Biochemist: The target is a bacterial SH3 domain-containing protein, with this sequence: VLGDSPQAAKKAIQEKARTAAGSPLLLVEYRYVTAKVLIVRQNPKALSPELGRLSFGKAVKLLKKENDFALVLWTDSESGAEIQGWVFARHLGKFN

The starting minibinder is: MKLTIEQKLTLIIYYEMIKNPKGFETKDFSPEYLYEQGKKDAKRALKEYGIDEKEFYKIMKELA

The predicted pose of the binder on its target:
């Protein structure tokens, strides 16, 4: 029962994530998607054109925030290209 | 094969979602949904990243 708490899950994530990032300082720059589908937009505005979509759990790097939006960066696994775009900040979870 | 930090972090989320779905529960996501979705997402990510389940569990053990 206690092992199912949000705190237990958060602790387990934090421990593994610190090792994966190599530094607690670097880890603070990462977020994961907490919506089923998170729309990525060209500009930090509602209704700005879509660039793409991110699935739940996808990890991204947080570059900056502007009002309700966050600029995120990730690498496309097939092409190796780095991609940026704006998403609603409230749909990003922290690893720390 | 070498995974990026982002890929490792994504796999950690799916691994923990499968192990402790209640830990991810919100008003929008039941534990039952999270467990099943975590399995689907993990399988998709493993295929995308070119690793199998054996290597996945090995990586999670090494990160623990």
């Amino acid at each position: 029962v206690l092992g199912d708490s949000p705190q237990a899950a958060k602790k387990a994530i934090q421990e593994k994530a610190r090792t994966a990032a190599g530094s607690p300082l670097l880890l603070v720059e990462y977020r994961y998607v907490t919506a089923k589908v998170l729309i990525v937009r060209q500009n930090p505005k509602a209704l700005s054109p879509e660039l793409g979509r991110l699935s739940f759990g996808k990890a991204v790097k947080l570059l900056k925030k502007e009002n309700d939006f966050a600029l995120v960066l990730w690498t496309d696994s097939e092409s190796g290209a780095e991609i940026q775009g704006w998403v609603f900040a409230r749909h990003l979870g922290k690893f720390n | 094969m070498k995974l990026t930090i982002e890929q490792k972090l994504t796999l950690i989320i799916y691994y923990e979602m499968i192990k402790n779905p209640k830990g991810f529960e919100t008003k929008d996501f039941s534990p039952e949904y999270l467990y099943e979705q975590g399995k689907k997402d993990a399988k998709r990510a493993l295929k995308e990243y070119g690793i199998d389940e054996k290597e996945f569990y090995k990586i999670m053990k090494e990160l623990a």

Structural biologist: All structures and outcomes here are computed, not measured.

Biochemist: The first trial combines p.Leu9Trp and p.Glu16Lys in the binder's first helix. How does it fare?

Structural biologist: It ranks far worse, and no reliable pose emerges. Originally, binder Leu9 nestles among target Ala17, Leu27, Tyr30, Ala59 and Phe95, while binder Glu16 forms a salt bridge with target Lys16. Tryptophan may crowd that hydrophobic pocket and lysine may repel its neighbour, but their effects cannot be separated. The starting design remains the incumbent, our best so far.

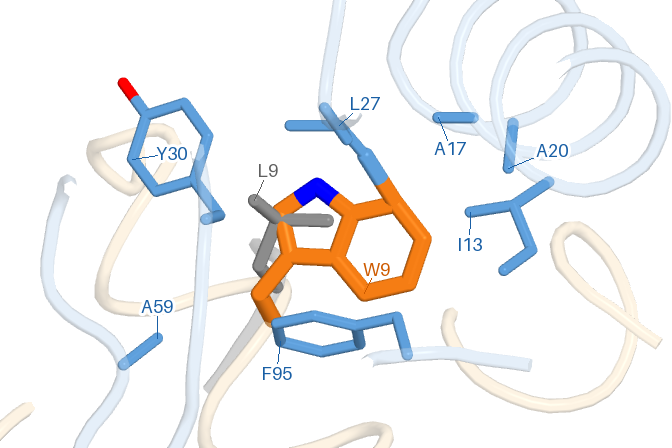
Replacement p.Leu9Trp, old side chain gray and new orange, with target residues including Leu27, Tyr30 and Phe95 in blue. Only one of the repeated predictions is pictured each time, with dashes for its possible hydrogen bonds; some don't hold up in repeat predictions, and the text doesn't count them.

Biochemist: What about p.Ile5Asn with p.Thr10Tyr, in the same helix?

Structural biologist: Predicted binding is greatly reduced. Unlike isoleucine, polar Asn5 touches target Ala21 without reaching Tyr30. Binder Tyr10 rests against target Tyr30 and Ala59 but lacks threonine's hydrogen bond to the Ala59 backbone. Binder Tyr14 also loses its contacts, suggesting that the helix sits differently.

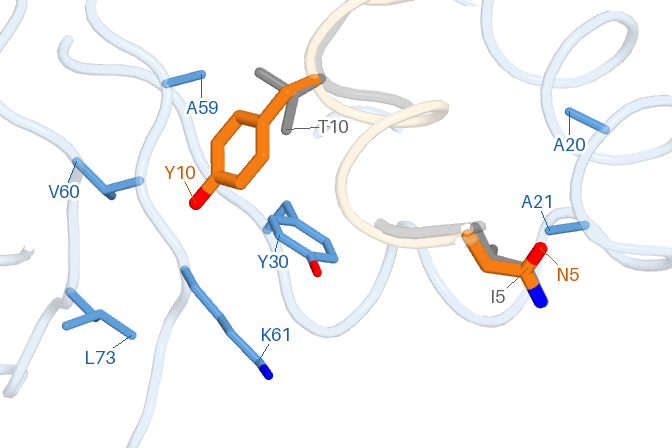
Replacements p.Ile5Asn and p.Thr10Tyr near target Ala21, Tyr30 and Ala59, with the old binder superimposed on the new pose.

Biochemist: And p.Leu9Val with p.Tyr33Glu, the latter in the second helix?

Structural biologist: That pair is far inferior by the score. Binder Glu33 turns a packing contact with target Lys36 into a salt bridge, but the shorter Val9 retains only target Ala59 and Phe95. An underfilled pocket could outweigh the new charge pair, though neither replacement is tested alone.

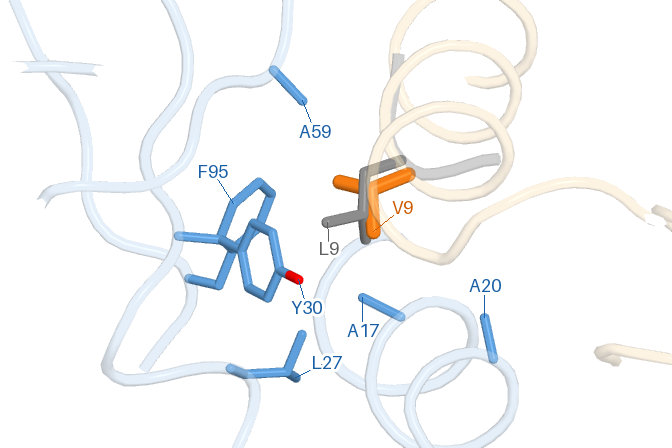
Replacement p.Leu9Val amid target Ala17, Leu27, Tyr30, Ala59 and Phe95.

Biochemist: What does p.Lys8Leu do in the first helix?

Structural biologist: Predicted binding is essentially unchanged. Either side chain lies against target Ala20, so this contact apparently needs no charge. The incumbent keeps lysine.

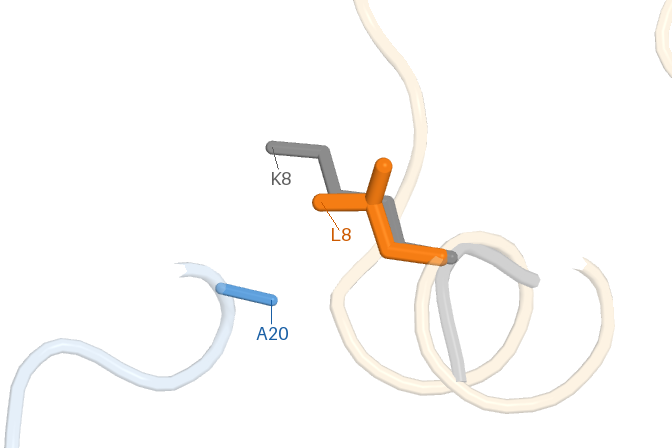
Replacement p.Lys8Leu beside target Ala20.

Biochemist: Next in that helix come p.Glu6Lys and p.Leu9Gln together.

Structural biologist: They rank much worse, with no trustworthy pose from which to read contacts. Binder Glu6, previously against target Tyr30, reverses its charge, and a polar amide replaces the pocket-filling Leu9. Burying that amide could be costly, but the lysine may contribute too.

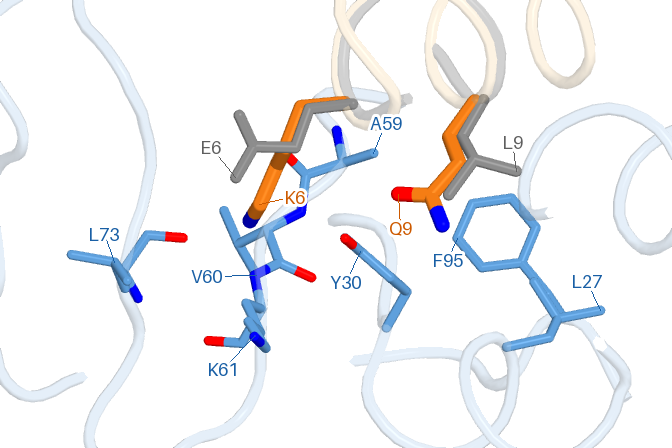
Replacements p.Glu6Lys and p.Leu9Gln near target Leu27, Tyr30 and Ala59, with the variant superimposed on the earlier pose.

Biochemist: How about p.Leu63Pro, at the end of the third helix?

Structural biologist: The modelled interaction gets weaker. Binder Leu63 covers target Lys16, Thr19 and Ala20, and its backbone hydrogen-bonds to Thr19. Proline holds none of these steadily, perhaps because its ring has little reach and constrains the backbone.

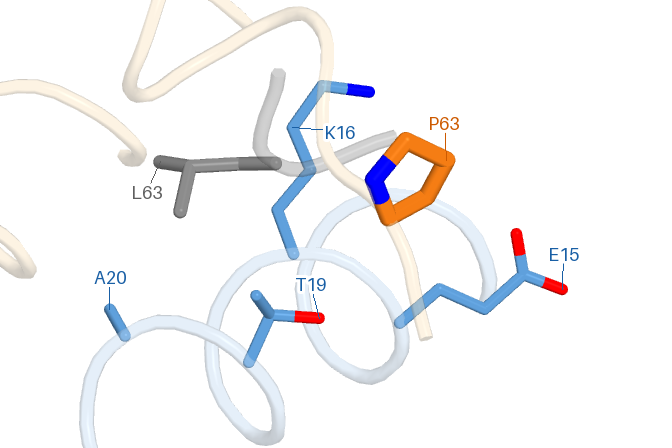
Replacement p.Leu63Pro near target Lys16, Thr19 and Ala20.

Biochemist: And p.Leu63Ser at the same position?

Structural biologist: This too is expected to reduce affinity. Serine preserves the backbone hydrogen bond and touches target Lys16, but gives up the packing against Thr19 and Ala20. I infer that leucine's nonpolar bulk matters here, so it stays.

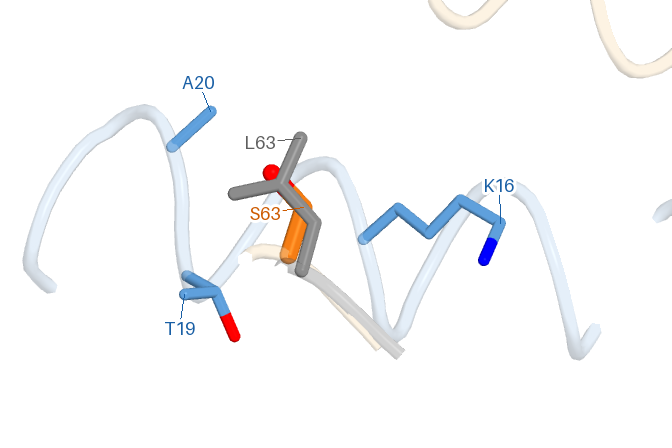
Replacement p.Leu63Ser beside target Lys16, Thr19 and Ala20.

Biochemist: What happens with p.Asn20His, in the loop after the first helix?

Structural biologist: It ranks about level with the incumbent and is not adopted. Histidine still touches target Ala9, but loses asparagine's contact with Asp4 and its hydrogen bond to the Gly3 backbone. Those links near the start of the target chain seem dispensable.

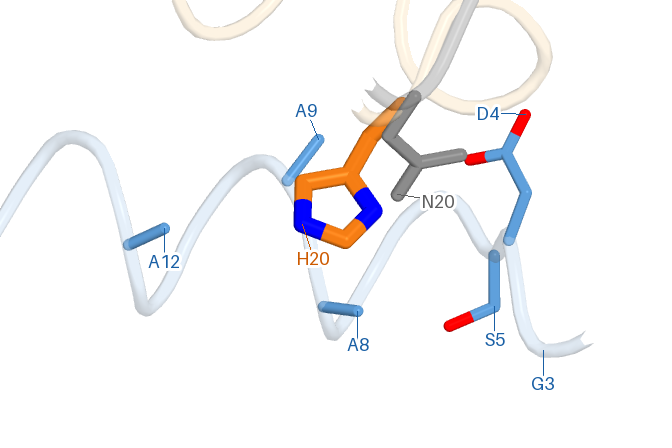
Replacement p.Asn20His near target Gly3, Asp4 and Ala9.

Biochemist: Back in the first helix, what of p.Tyr14Thr?

Structural biologist: Predicted binding is reduced. Binder Tyr14 lies against target Phe56 and Gly57 and hydrogen-bonds to the Phe56 backbone. Threonine makes no lasting contact, probably because it is too short to span the gap.

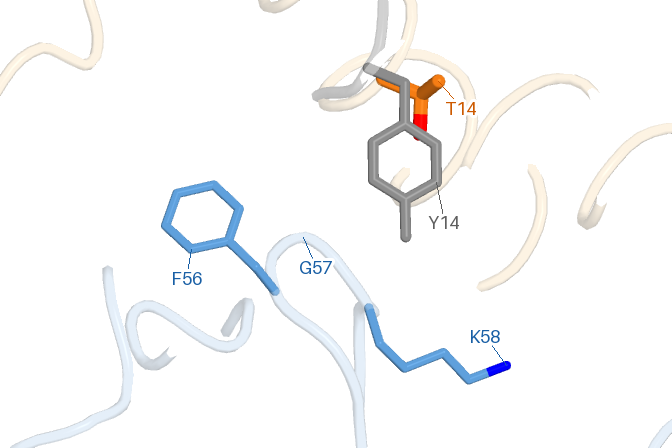
Replacement p.Tyr14Thr near target Phe56, Gly57 and Lys58.

Biochemist: Now take p.Lys2Asn, near the binder's amino terminus, with p.Tyr33Trp.

Structural biologist: This pair is superior by the score and becomes the incumbent. Neither residue at position 2 steadily touches the target. Binder Trp33, like tyrosine, leans on target Lys36, and its broader ring may cover that side chain better. Meanwhile, binder Glu6 leaves target Tyr30 for Ala59, Trp74 and a salt bridge with Lys58. Neither replacement can take sole credit.

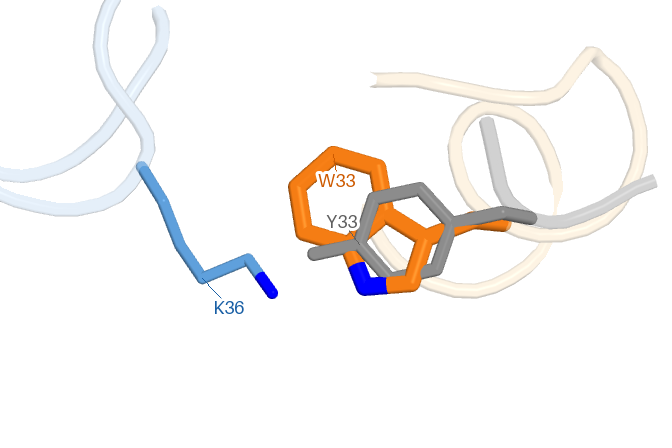
Replacement p.Tyr33Trp beside target Lys36.

Biochemist: On that new background, how do p.Ile13Met and p.Tyr15Lys fare in the first helix?

Structural biologist: They rank worse. Binder Met13 keeps isoleucine's partners, target Ile13, Tyr32, Gly57 and Phe95. Binder Lys15, however, loses tyrosine's contact with target Lys16, and binder Glu16 loses its salt bridge there. Positive charge beside that lysine may be unwelcome.

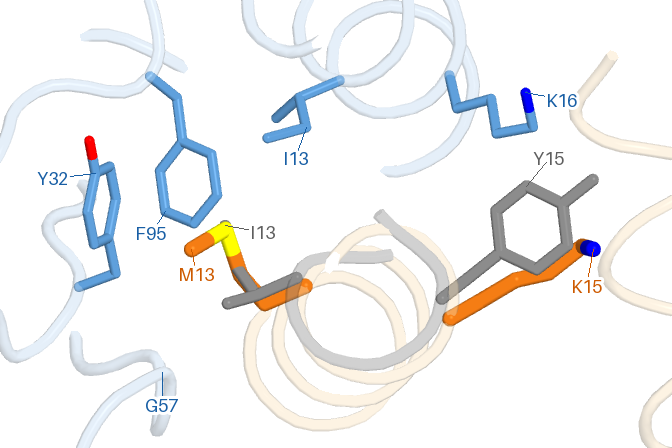
Replacements p.Ile13Met and p.Tyr15Lys near target Ile13, Lys16, Tyr32 and Phe95.

Biochemist: What about p.Ile13Met alone?

Structural biologist: The modelled interaction holds steady, and isoleucine stays. Methionine meets the same largely hydrophobic patch, which apparently accepts either shape. That points to p.Tyr15Lys as the likely liability in the previous trial.

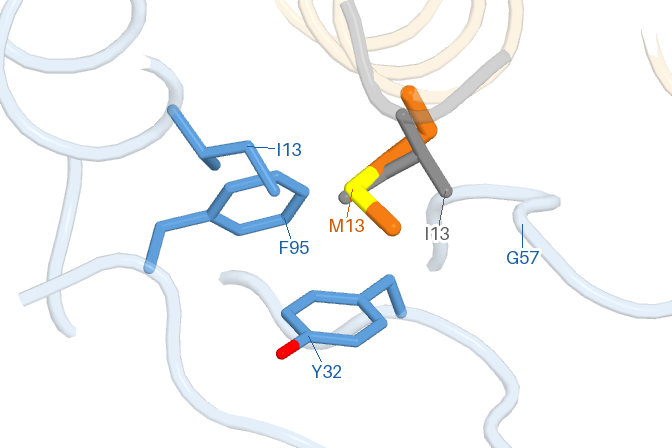
Replacement p.Ile13Met amid target Ile13, Tyr32, Gly57 and Phe95.

Biochemist: And p.Ile12Leu in the first helix with p.Leu34Met in the second?

Structural biologist: Predicted binding hardly moves, so neither is kept. Binder Leu12 retains target Lys16 and Ala17 while losing Ile13, and binder Met34 touches target Phe56 as leucine does. Both preserve nonpolar character and approximate size, which may explain the tolerance.

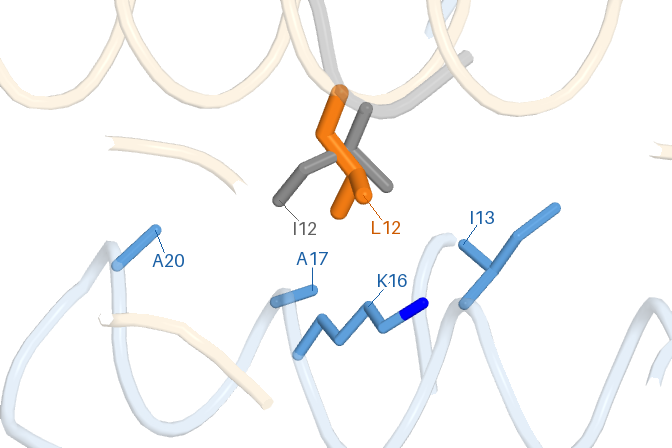
Replacement p.Ile12Leu near target Ile13, Lys16 and Ala17.

Biochemist: What follows from p.Glu6Asp with p.Ile12Phe?

Structural biologist: Together they are expected to reduce affinity. The shorter Asp6 hydrogen-bonds to target Thr75 and still touches Trp74, but loses Ala59 and the Lys58 salt bridge. Binder Phe12 keeps isoleucine's partners, although nearby binder Lys8, Ile13 and Tyr15 shed contacts. Either lost reach or added bulk could be responsible.

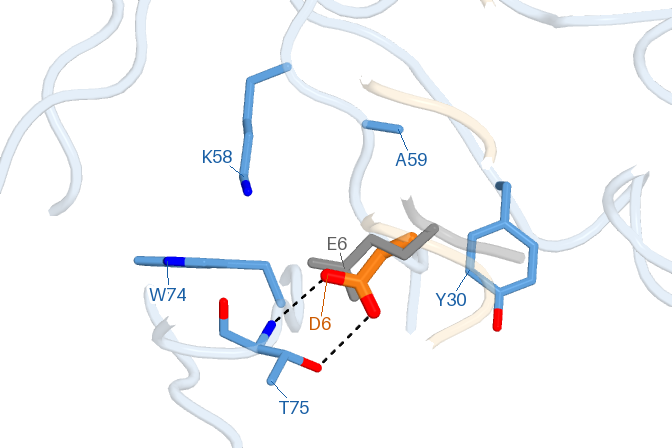
Replacement p.Glu6Asp near target Lys58, Ala59, Trp74 and Thr75.

Biochemist: How about p.Leu9Arg with p.Phe24Leu, in the loop between the first two helices?

Structural biologist: The variant is inferior by the score. Binder Arg9 hydrogen-bonds to the backbone of target Leu26 and keeps Leu27, Tyr30 and Phe95, but loses Ala17 and brings charge into a nonpolar pocket. Binder Leu24 exchanges phenylalanine's partners, target Ile13 and Phe56, for Ala9. The salt bridge to target Lys16 also disappears, so several causes are possible.

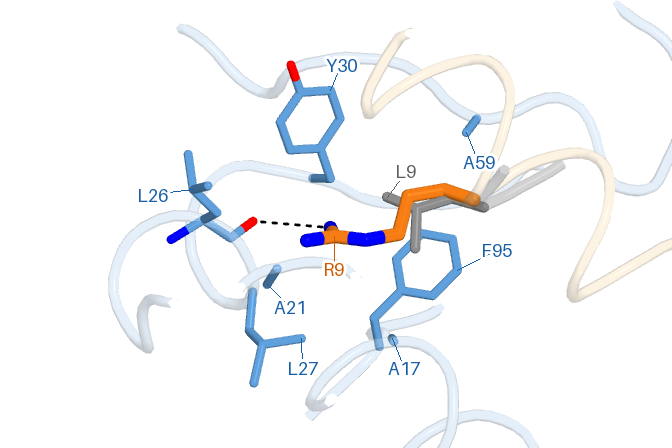
Replacement p.Leu9Arg amid target Ala17, Leu26, Leu27, Tyr30 and Phe95.

Biochemist: And p.Glu16Arg combined with p.Leu63Glu?

Structural biologist: The modelled interaction gets weaker. Binder Arg16 still touches target Ile13 but cannot form glutamate's salt bridge with target Lys16. Binder Glu63 only grazes that lysine and abandons target Thr19 and Ala20. The other replacements of Leu63 suggest that this lost packing could suffice, so the charge reversal's share is uncertain.

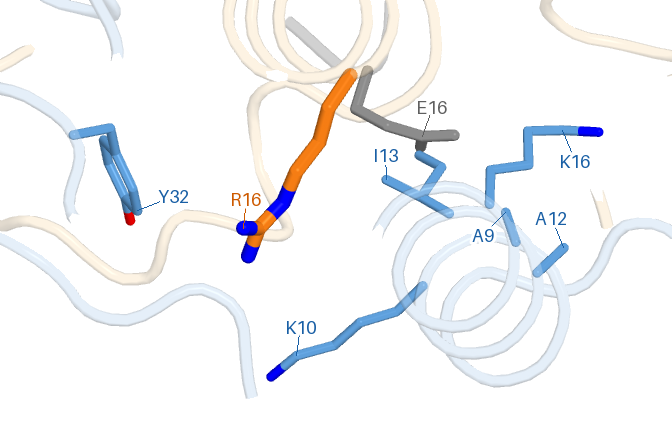
Replacement p.Glu16Arg near target Ile13 and Lys16.

Biochemist: What about p.Phe29Val, in the loop before the second helix, with p.Trp33Leu?

Structural biologist: They rank much the same as the incumbent and are not retained. Binder Phe29 touches target Ala35, Lys36 and Phe56, and Trp33 touches Lys36, whereas neither smaller residue makes steady contact. Binder Ile13 and Tyr14 pick up target Phe56, which might compensate.

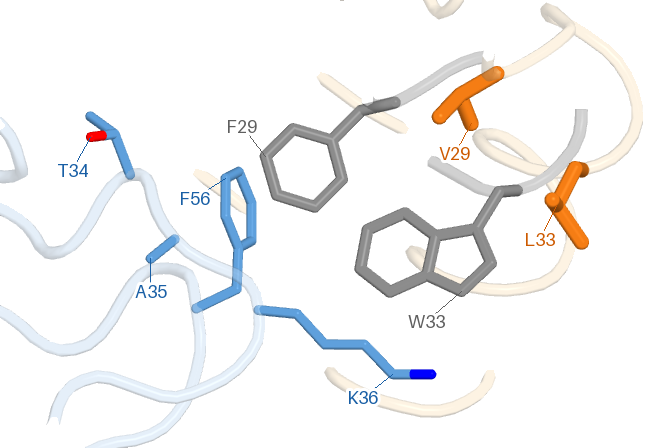
Replacements p.Phe29Val and p.Trp33Leu near target Ala35, Lys36 and Phe56.

Biochemist: And p.Phe29Met by itself?

Structural biologist: Predicted binding is improved, making this the incumbent. Methionine keeps target Lys36 and Phe56 while releasing Ala35. The backbone of binder Asp28 gains a hydrogen bond to target Lys36, and binder Thr10 meets target Lys58. A flexible side chain may let the loop settle, but both gains also appear with p.Ile13Met alone, so contacts do not fully explain the result.

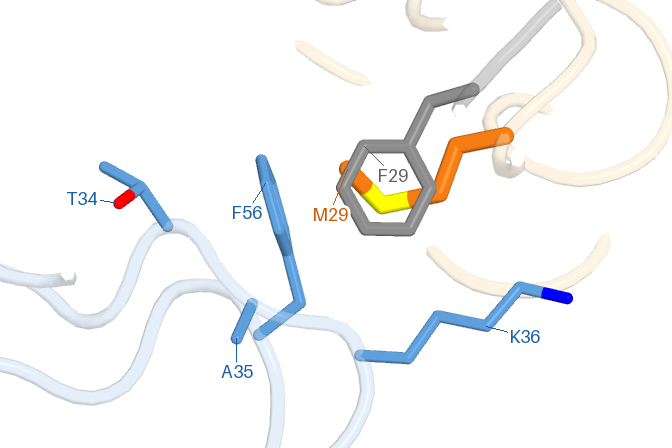
Replacement p.Phe29Met near target Ala35, Lys36 and Phe56.

Biochemist: From there, what do p.Thr10Asn and p.Phe24Leu do?

Structural biologist: Predicted binding is about unchanged, and the incumbent stands. Binder Asn10 preserves threonine's hydrogen bond to the backbone of target Ala59. Binder Leu24 keeps target Phe56 and trades Ile13 for Ala9, while the salt bridge to target Lys16 lapses without evident cost. This tolerance of Leu24 hints that Arg9 is the problem in their earlier pairing, though the backgrounds differ.

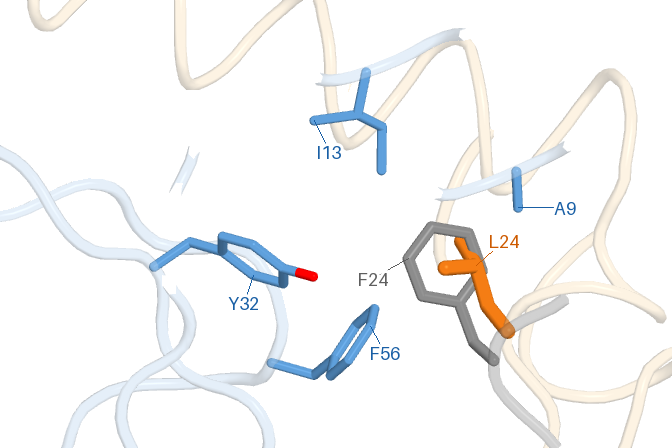
Replacement p.Phe24Leu near target Ala9, Ile13 and Phe56.

Biochemist: Which design is best overall?

Structural biologist: The one carrying p.Lys2Asn, p.Phe29Met and p.Tyr33Trp. It ranks far better than the start and has a confidently predicted interface. Its sequence is: MNLTIEQKLTLIIYYEMIKNPKGFETKDMSPEWLYEQGKKDAKRALKEYGIDEKEFYKIMKELA

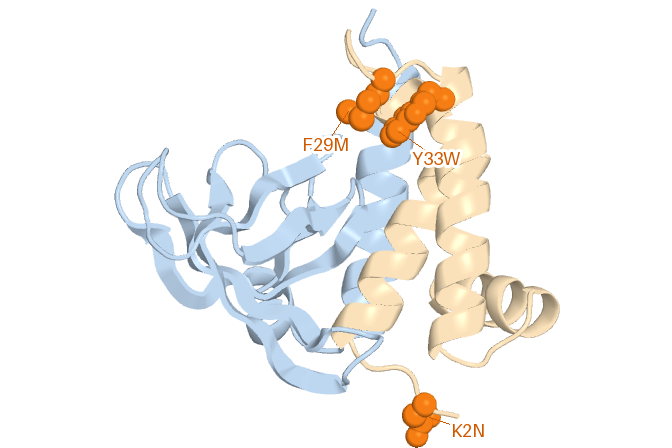
The final complex, with the target pale blue, the binder pale orange and side chains that differ from the start as orange spheres.

Biochemist: So what does this target want from a binder?

Structural biologist: The predictions favor a first helix that lays medium-sized hydrophobic side chains against the target. Binder Leu9 fills the pocket around target Leu27, Tyr30 and Phe95, flanked by binder Ile5. Every variant replacing Leu9 ranks worse, although each carries a second replacement. Binder position 13 accepts isoleucine or methionine, and position 12 isoleucine or leucine. Compact threonine or asparagine at position 10 can hydrogen-bond to the backbone of target Ala59, while Tyr14 supplies the reach to target Gly57.

Around target Lys16, the models favor binder Tyr15 and Glu16, although the salt bridge itself seems expendable, with Leu63 extending the packing to target Thr19 and Ala20. Binder Glu6 can reach target Lys58. Near target Lys36, they favor binder Met29, with Trp33 supported only alongside Asn2. Binder positions 8 and 20 look more permissive.

The predictions argue against small or polar residues at binder position 63 and a short side chain at 14. Less directly, they discourage resizing Leu9 or making it polar, and placing positive charge beside target Lys16.